# Mutating a nanobody against an archaeal DUF4288 protein

The target is a DUF4288 domain-containing protein from a Nitrosopumilaceae archaeon: MKYAVGLLIELRHSTPSKDENLWEYRVVLVEAICEEEAREKAEILGKDYETTYEALKGDFVTWKFIQVDSVSEIEDEGLKDGSELFSRFMSDSTVKSLLTPFDD

The starting binder is a 116-residue nanobody: QVQLVESGGGLVQPGGRLRLSCAASGFTFRIDAGQWYRQSPGTERELVAAIIVPNDKADYGDSVKGRFTISRDNAKTTVYLEMNSLKPEDTATYYCSAPALGKQYWGRGTQVTVSS

Predicted complex (target, then binder):
Amino acid sequence: MKYAVGLLIELRHSTPSKDENLWEYRVVLVEAICEEEAREKAEILGKDYETTYEALKGDFVTWKFIQVDSVSEIEDEGLKDGSELFSRFMSDSTVKSLLTPFDD
Amino acid sequence: QVQLVESGGGLVQPGGRLRLSCAASGFTFRIDAGQWYRQSPGTERELVAAIIVPNDKADYGDSVKGRFTISRDNAKTTVYLEMNSLKPEDTATYYCSAPALGKQYWGRGTQVTVSS
């Protein structure tokens, strides 16, 4: 079975900063026999995606895997325009934050 | 095989400009960041520009800010360094580096020489 798995990833700076941290919601395909196996594979992928590298002014940047946020089975029969690959409900406050930038 | 290949270096007069390219080949995945380092003889290697590839967030060393611009292509497989108002002190070997999926990759470098 095919699953769309949502990974929550935070970009972290090693030094204190006035700049906001960045977050990434990354959706990847996983093949598994069940949701539990899909989640286990997603945890491994999330850890494998972690990287750390040098940035300017003595800083280091880490792409930190935080959690598997979602696991959704994909119906692979009849994939076409309009086929649902991924769906997520959000709270009103979450959506308002997405629509209204709070730093510039 | 996965590798980074720099191009665009050369000899240019003071005040001139060059565009360096760093192409990723053999990658089956997105690179997370692009970095440009430079090294002159007798000096330590210096990080001069960096970009976070997914959102194009860029930062620069003080010595090049306002003169250099780092960018990437839409496919996120090539990183560029546009160098304007070049000075003799910008003379160095320029190296591209890119972290991806827990590993950091390096190019072989391209020479930039700014001289009359």

The target site spans strand residues Leu7, Leu11, Leu22, Arg26, Val28, Thr51, Tyr53 to Leu56 and Trp63, helical residues Leu45, Asp48 and Tyr49, and loop residues Glu50 and Lys57. Numbering runs sequentially along each chain, without an antibody scheme. Every mutation is in one of the binder's three variable loops, CDR1 to CDR3.

All structures, and all verdicts on whether binding rises, falls or holds, are computed rather than measured. The starting design, which cannot be placed reliably on the target, is the first running best.

## Aspartate 59 to tyrosine, glutamine 104 to phenylalanine

After these mutations in CDR2 and CDR3, does the binder attach better than before?

Result: No, it is predicted to attach less well. Two polar side chains become aromatic, but neither design has a dependable placement, so contacts cannot explain the difference.

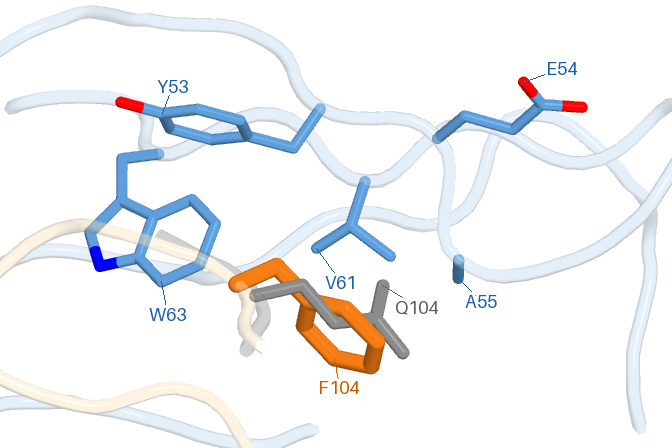
Glutamine 104 to phenylalanine near target Tyr53, Glu54 and Trp63, with the old binder laid onto the new pose, the old side chain gray, the new orange and target residues blue. In every panel, a dashed line is a polar contact in that particular model; only those that persist from model to model count as bonds in the text.

## Glutamine 35 to arginine, isoleucine 52 to valine

Would this CDR1 and CDR2 mutant outcompete the running best for the target?

Result: No, it is expected to lose. One mutation adds positive charge and the other trims a hydrophobic side chain. The binding geometry remains uncertain, and so does the cause.

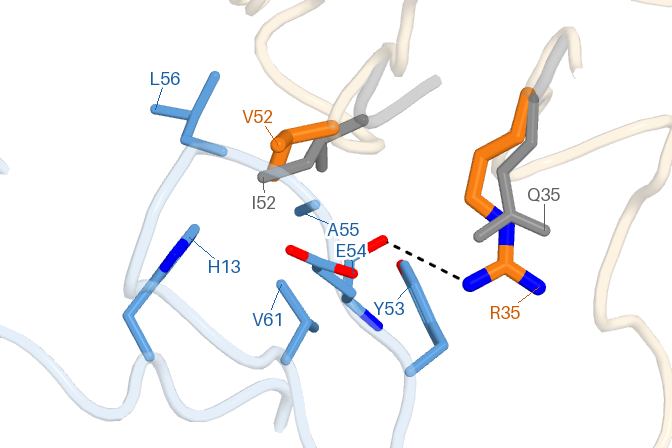
Glutamine 35 to arginine and isoleucine 52 to valine near target Tyr53 to Leu56, with the old binder laid onto the new pose.

## Arginine 30 to tyrosine, isoleucine 52 to threonine

Is this CDR1 and CDR2 pair harmful or helpful to the complex?

Result: Harmful, by prediction. Position 30 loses its charge and position 52 becomes more polar, again without trustworthy contacts to interpret.

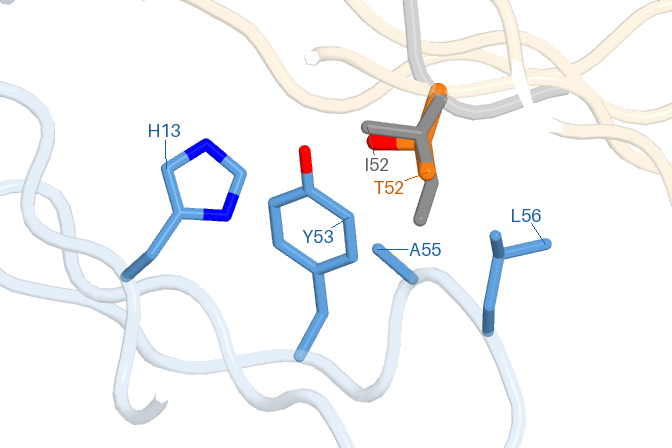
Isoleucine 52 to threonine near target His13, Tyr53 and Leu56, with the old binder laid onto the new pose.

## Aspartate 59 to tryptophan, alanine 100 to glutamine

Does this CDR2 and CDR3 mutant bind more tightly than the running best?

Result: No, it is computed to bind less tightly. Both side chains grow, yet the added surface yields no well-defined interface.

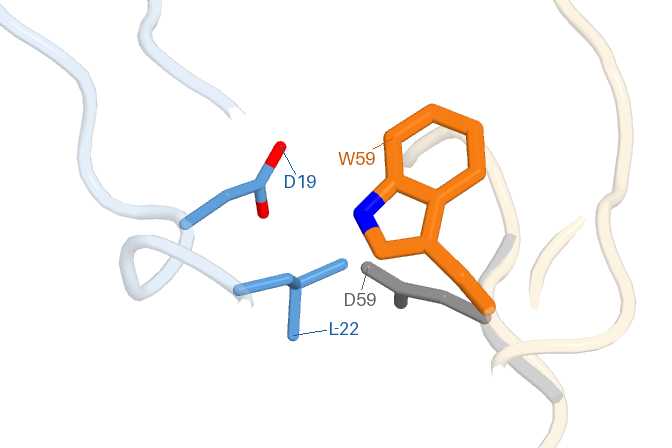
Aspartate 59 to tryptophan near target Asp19 and Leu22, with the old binder laid onto the new pose.

## Aspartate 32 to glycine, proline 99 to phenylalanine

With CDR1 and CDR3 altered this way, does the binder attach better?

Result: No, modelled attachment is poorer. Adding glycine and removing proline can both loosen loops, but with the placement unresolved, that explanation is only a guess.

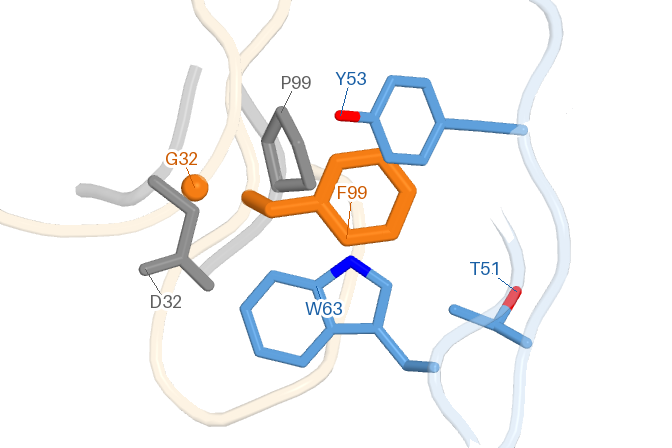
Aspartate 32 to glycine and proline 99 to phenylalanine near target Thr51, Tyr53 and Trp63, with the old binder laid onto the new pose.

## Alanine 33 to valine

Would this CDR1 mutant outcompete the running best?

Result: Yes, it is predicted to win. The nanobody now adopts a credible pose, with Val33 resting against the target's Tyr53 and Trp63. Valine's two extra methyl groups probably fill space beside these aromatic rings that alanine cannot reach. This mutant becomes the running best.

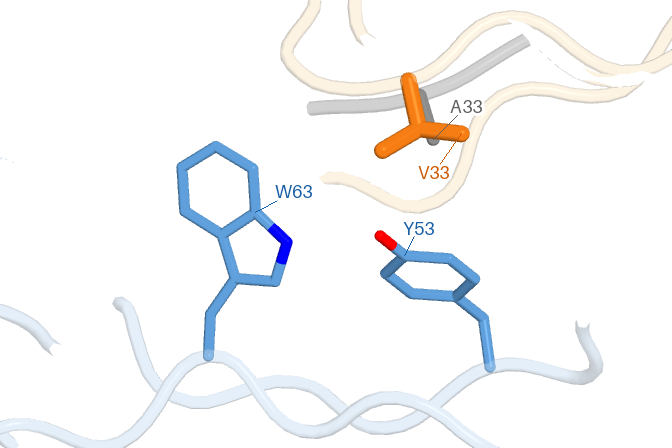
Alanine 33 to valine beside target Tyr53 and Trp63.

## Valine 33 to arginine, proline 99 to glutamate

Are these CDR1 and CDR3 mutations harmful or helpful?

Result: Very harmful, the prediction says. In the running best, both binder residues lie against the target's Tyr53, and Val33 also meets its Trp63. The mutant has no reliable pose. Burying charges against this aromatic patch is plausibly costly, though the two effects cannot be separated.

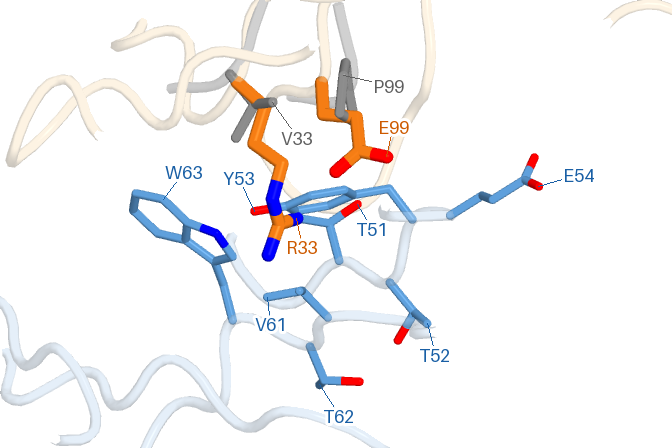
Valine 33 to arginine and proline 99 to glutamate, laid onto the earlier pose near target Tyr53 and Trp63.

## Valine 33 to isoleucine, glycine 102 to tyrosine

Does this CDR1 and CDR3 mutant bind more tightly than the running best?

Result: No, predicted binding is far weaker. Binder Gly102 only grazes the target's Asp48, Glu50 and Thr51, and a tyrosine there may not fit. Isoleucine could also crowd the space Val33 occupies. The pose becomes uncertain, and either mutation may be responsible.

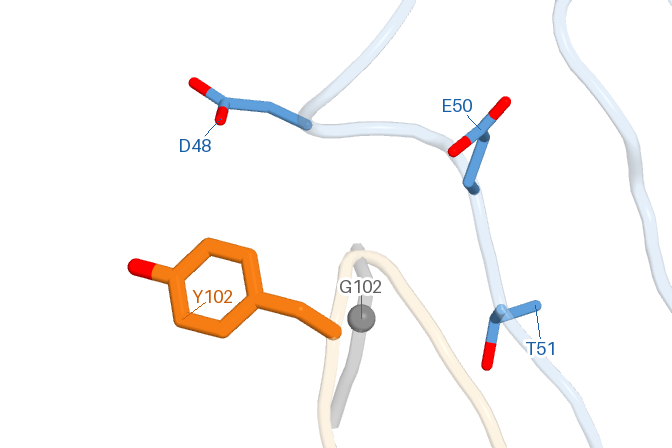
Glycine 102 to tyrosine, laid onto the earlier pose near target Asp48, Glu50 and Thr51.

## Aspartate 59 to tryptophan

With this CDR2 mutation alone, does the binder attach better?

Result: No, it is expected to attach much less well. Binder Asp59 sits against the target's Leu56. A leucine neighbour might seem to invite a hydrophobic partner, but with tryptophan the defined pose disappears. The large ring may lack room.

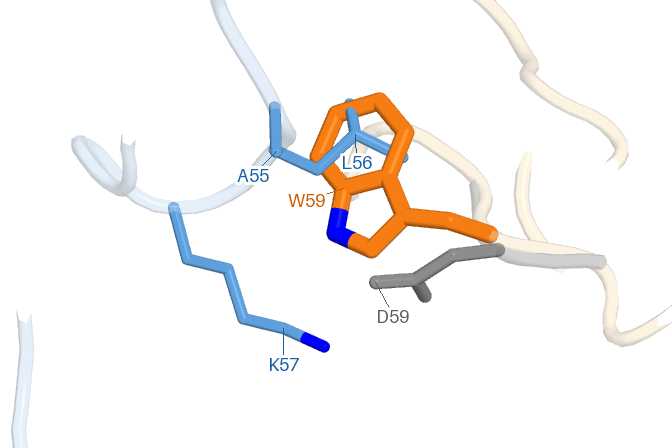
Aspartate 59 to tryptophan, laid onto the earlier pose near target Ala55, Leu56 and Lys57.

## Proline 99 to serine, leucine 101 to phenylalanine

Would this double CDR3 mutant outcompete the running best?

Result: No, it loses in the computed comparison. Binder Pro99 contacts the target's Tyr53, and binder Leu101 its Tyr49, whereas the mutant cannot be placed with confidence. Serine offers little nonpolar surface and phenylalanine has a different shape from leucine; either could matter.

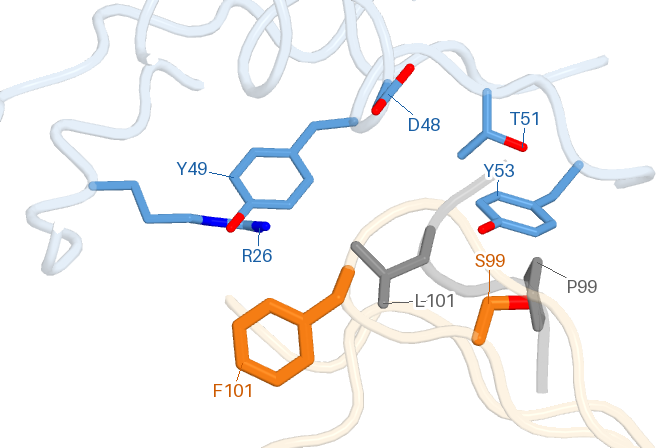
Proline 99 to serine and leucine 101 to phenylalanine near target Arg26, Tyr49 and Tyr53.

## Aspartate 59 to arginine

Is this CDR2 charge reversal harmful or helpful?

Result: It is predicted to be very harmful. The contact with the target's Leu56 gives way to an unresolved pose. Tyrosine, tryptophan and arginine at this position all appear in poorer mutants, suggesting that it needs a short side chain, a negative charge or both.

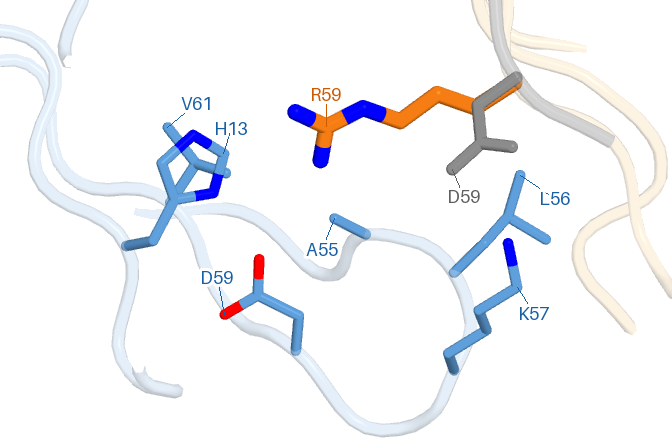
Aspartate 59 to arginine, laid onto the earlier pose near target Ala55, Leu56 and Lys57.

## Arginine 30 to proline

Does this CDR1 mutant bind more tightly than the running best?

Result: No, less tightly in the model. Binder Arg30 forms a salt bridge with the target's Glu24 while lying close to its like-charged Arg26. Proline removes both attraction and repulsion, and no dependable pose remains. Its ring also restricts the backbone, so the lost bridge need not be the cause.

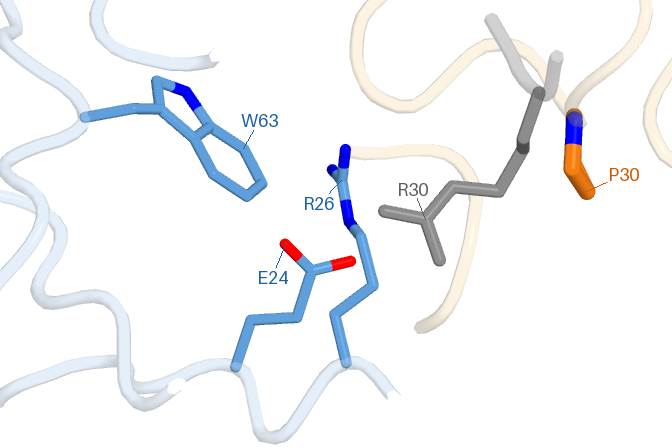
Arginine 30 to proline near target Glu24, Arg26 and Trp63.

## Valine 33 to proline, proline 99 to isoleucine

After these CDR1 and CDR3 mutations, does the binder attach better?

Result: No, predicted attachment is far poorer. Both binder residues that lean on the target's Tyr53 are replaced, and the placement becomes unreliable. Proline may distort the backbone at position 33, but this pair cannot show what isoleucine does by itself.

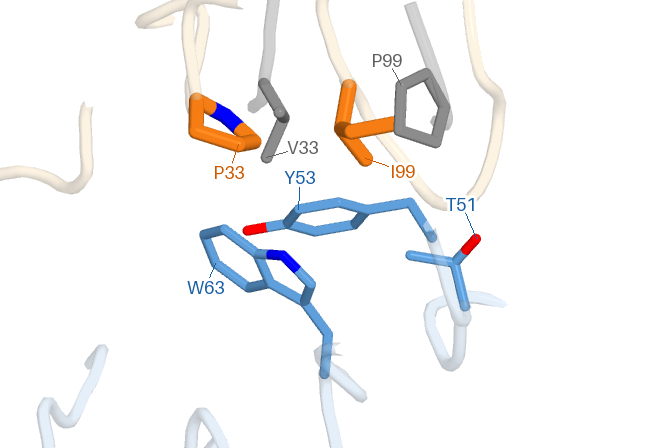
Valine 33 to proline and proline 99 to isoleucine near target Thr51, Tyr53 and Trp63.

## Proline 99 to isoleucine, leucine 101 to tryptophan

Would the mutant with these two CDR3 changes outcompete the running best?

Result: Yes, it is expected to win by a wide margin. Binder Ile99 keeps proline's contact with the target's Tyr53 and adds its Thr51. Where binder Leu101 packs against only the target's Tyr49, Trp101 reaches the target's Leu7, Arg26, Val28, Leu45, Asp48 and Tyr49, and hydrogen-bonds to the backbone of Leu45.

Tryptophan seems suited to this largely nonpolar niche between helix and strands, offering a broad ring and an NH donor that leucine and phenylalanine lack. CDR1 gains contacts too: Arg30 packs against the target's Arg26 and hydrogen-bonds to its Tyr49, which binder Asp32 now also touches.

Neither mutation is tested alone, so the credit stays shared. Still, Ile99 is evidently tolerated here, which casts suspicion on Pro33 in the previous mutant. Both mutations join Val33 in the running best.

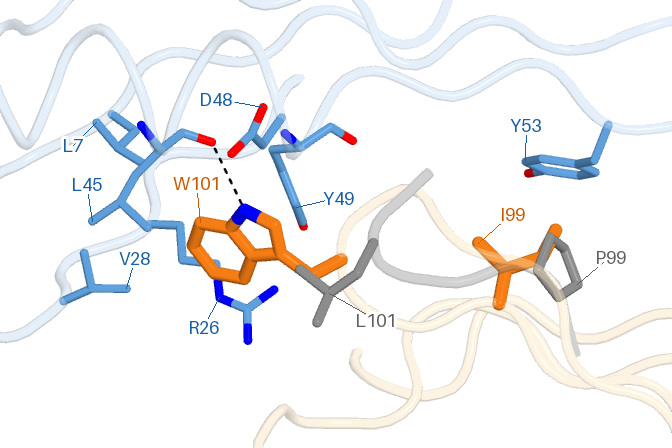
Proline 99 to isoleucine and leucine 101 to tryptophan among target Leu7, Arg26, Val28, Leu45, Tyr49 and Tyr53.

## Proline 54 to glycine, asparagine 55 to alanine

Is this CDR2 pair harmful or helpful?

Result: Helpful, by prediction. Binder position 54 has no lasting target contact before or after, and position 55 gives up a faint touch on the target's Leu22. Elsewhere, binder Arg30 loses its salt bridge to the target's Glu24, along with its packing and like-charge encounter with the target's Arg26.

These contacts do not clearly explain the gain, though a more flexible loop or reduced repulsion might contribute. The Glu24 bridge appears dispensable. Both mutations are carried into the running best.

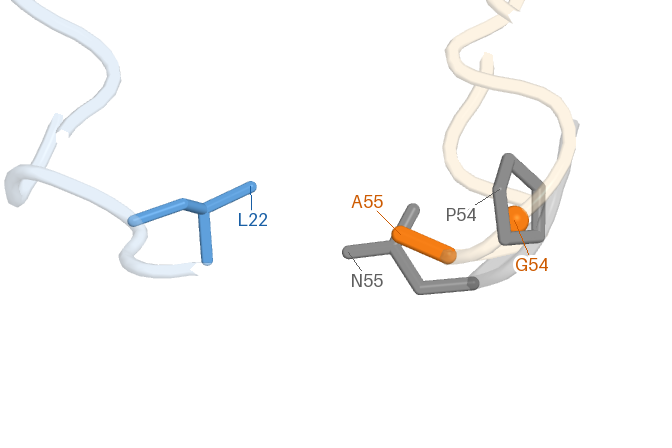
Proline 54 to glycine and asparagine 55 to alanine, shown with target Leu22.

## Aspartate 32 to methionine, isoleucine 99 to tyrosine

Does this CDR1 and CDR3 mutant bind more tightly than the running best?

Result: No, it is computed to bind much less tightly. Methionine preserves packing against the target's Tyr49 and Trp63 but cannot make aspartate's salt bridge to the target's Arg26. Binder Tyr99 still meets the target's Tyr53 but loses its Thr51. Either loss, or both, could account for the decline.

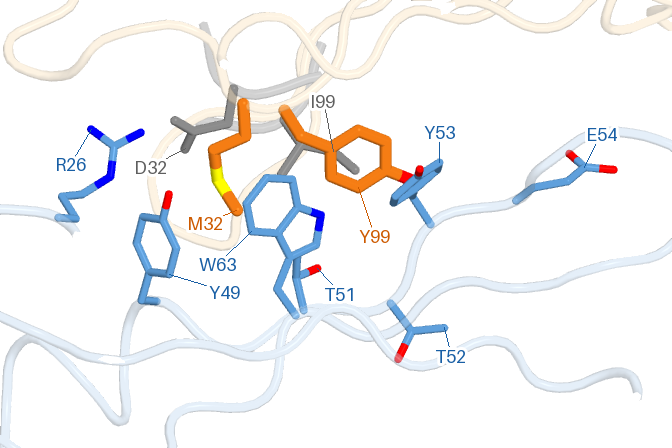
Aspartate 32 to methionine and isoleucine 99 to tyrosine near target Arg26, Tyr49, Thr51, Tyr53 and Trp63.

## Valine 33 to methionine

After this CDR1 mutation, does the binder attach better?

Result: No, it is predicted to attach far less well. Methionine retains valine's contact with the target's Tyr53 but misses its Trp63, and binder Ile99 slips off the target's Thr51. Binder Asp32 gains a hydrogen bond to the target's Tyr49, while binder Arg30 recovers both the Glu24 bridge and the like-charge approach to Arg26 on the target. The longer side chain probably shifts the interface, suggesting that shape matters here as well as hydrophobicity.

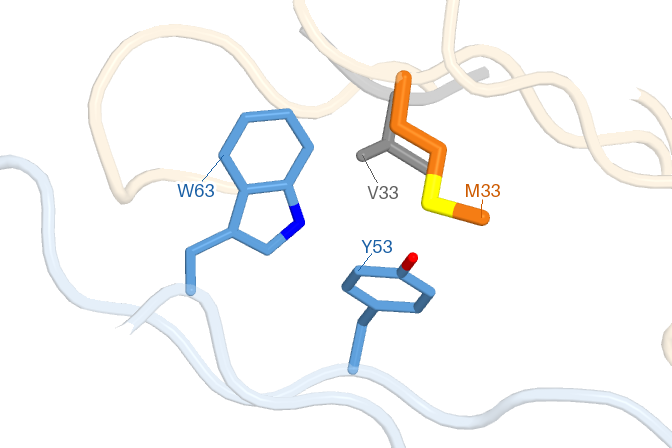
Valine 33 to methionine beside target Tyr53 and Trp63.

## The overall best and what the target wants

The best design combines alanine 33 to valine, proline 54 to glycine, asparagine 55 to alanine, proline 99 to isoleucine and leucine 101 to tryptophan: QVQLVESGGGLVQPGGRLRLSCAASGFTFRIDVGQWYRQSPGTERELVAAIIVGADKADYGDSVKGRFTISRDNAKTTVYLEMNSLKPEDTATYYCSAIAWGKQYWGRGTQVTVSS

It is predicted to bind far better than the start, through a confidently modelled interface.

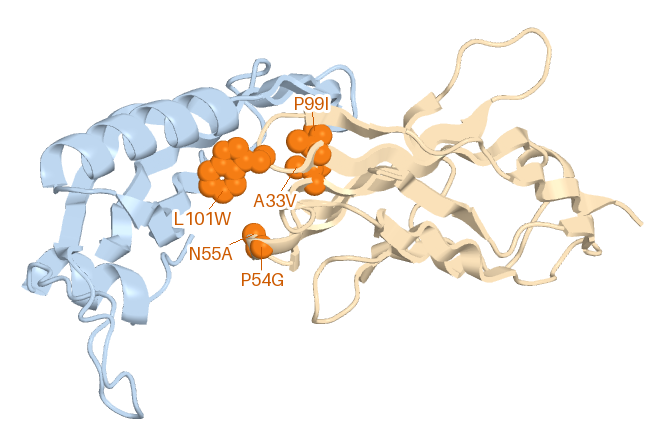
The whole final complex, with the target pale blue, the binder pale orange and side chains that differ from the start as orange spheres.

The predictions favor closely fitted nonpolar side chains at three binder positions: compact valine at 33 against the target's Tyr53 and Trp63, isoleucine at 99 across its Thr51 and Tyr53, and tryptophan at 101 in the niche around its Leu7, Val28, Leu45 and Tyr49. They also favor keeping aspartate at 32, paired with the target's Arg26, and at 59, beside its Leu56. The small residues at 54 and 55 seem to help indirectly.

Unchanged binder residues complete the modelled interface. Gln35 hydrogen-bonds to the backbone of the target's Glu54, and framework Tyr37 also hydrogen-bonds to that residue. Framework Leu47 covers the target's Glu54 to Leu56, and Ile52 rests on its Trp63.

The clearest things to avoid are methionine at 33 and tryptophan or arginine at 59, each predicted to be very damaging alone, and, less severely, proline at 30. Paired mutations suggest further caution about charges facing the target's Tyr53, other replacements for Val33, and bulk at binder position 102.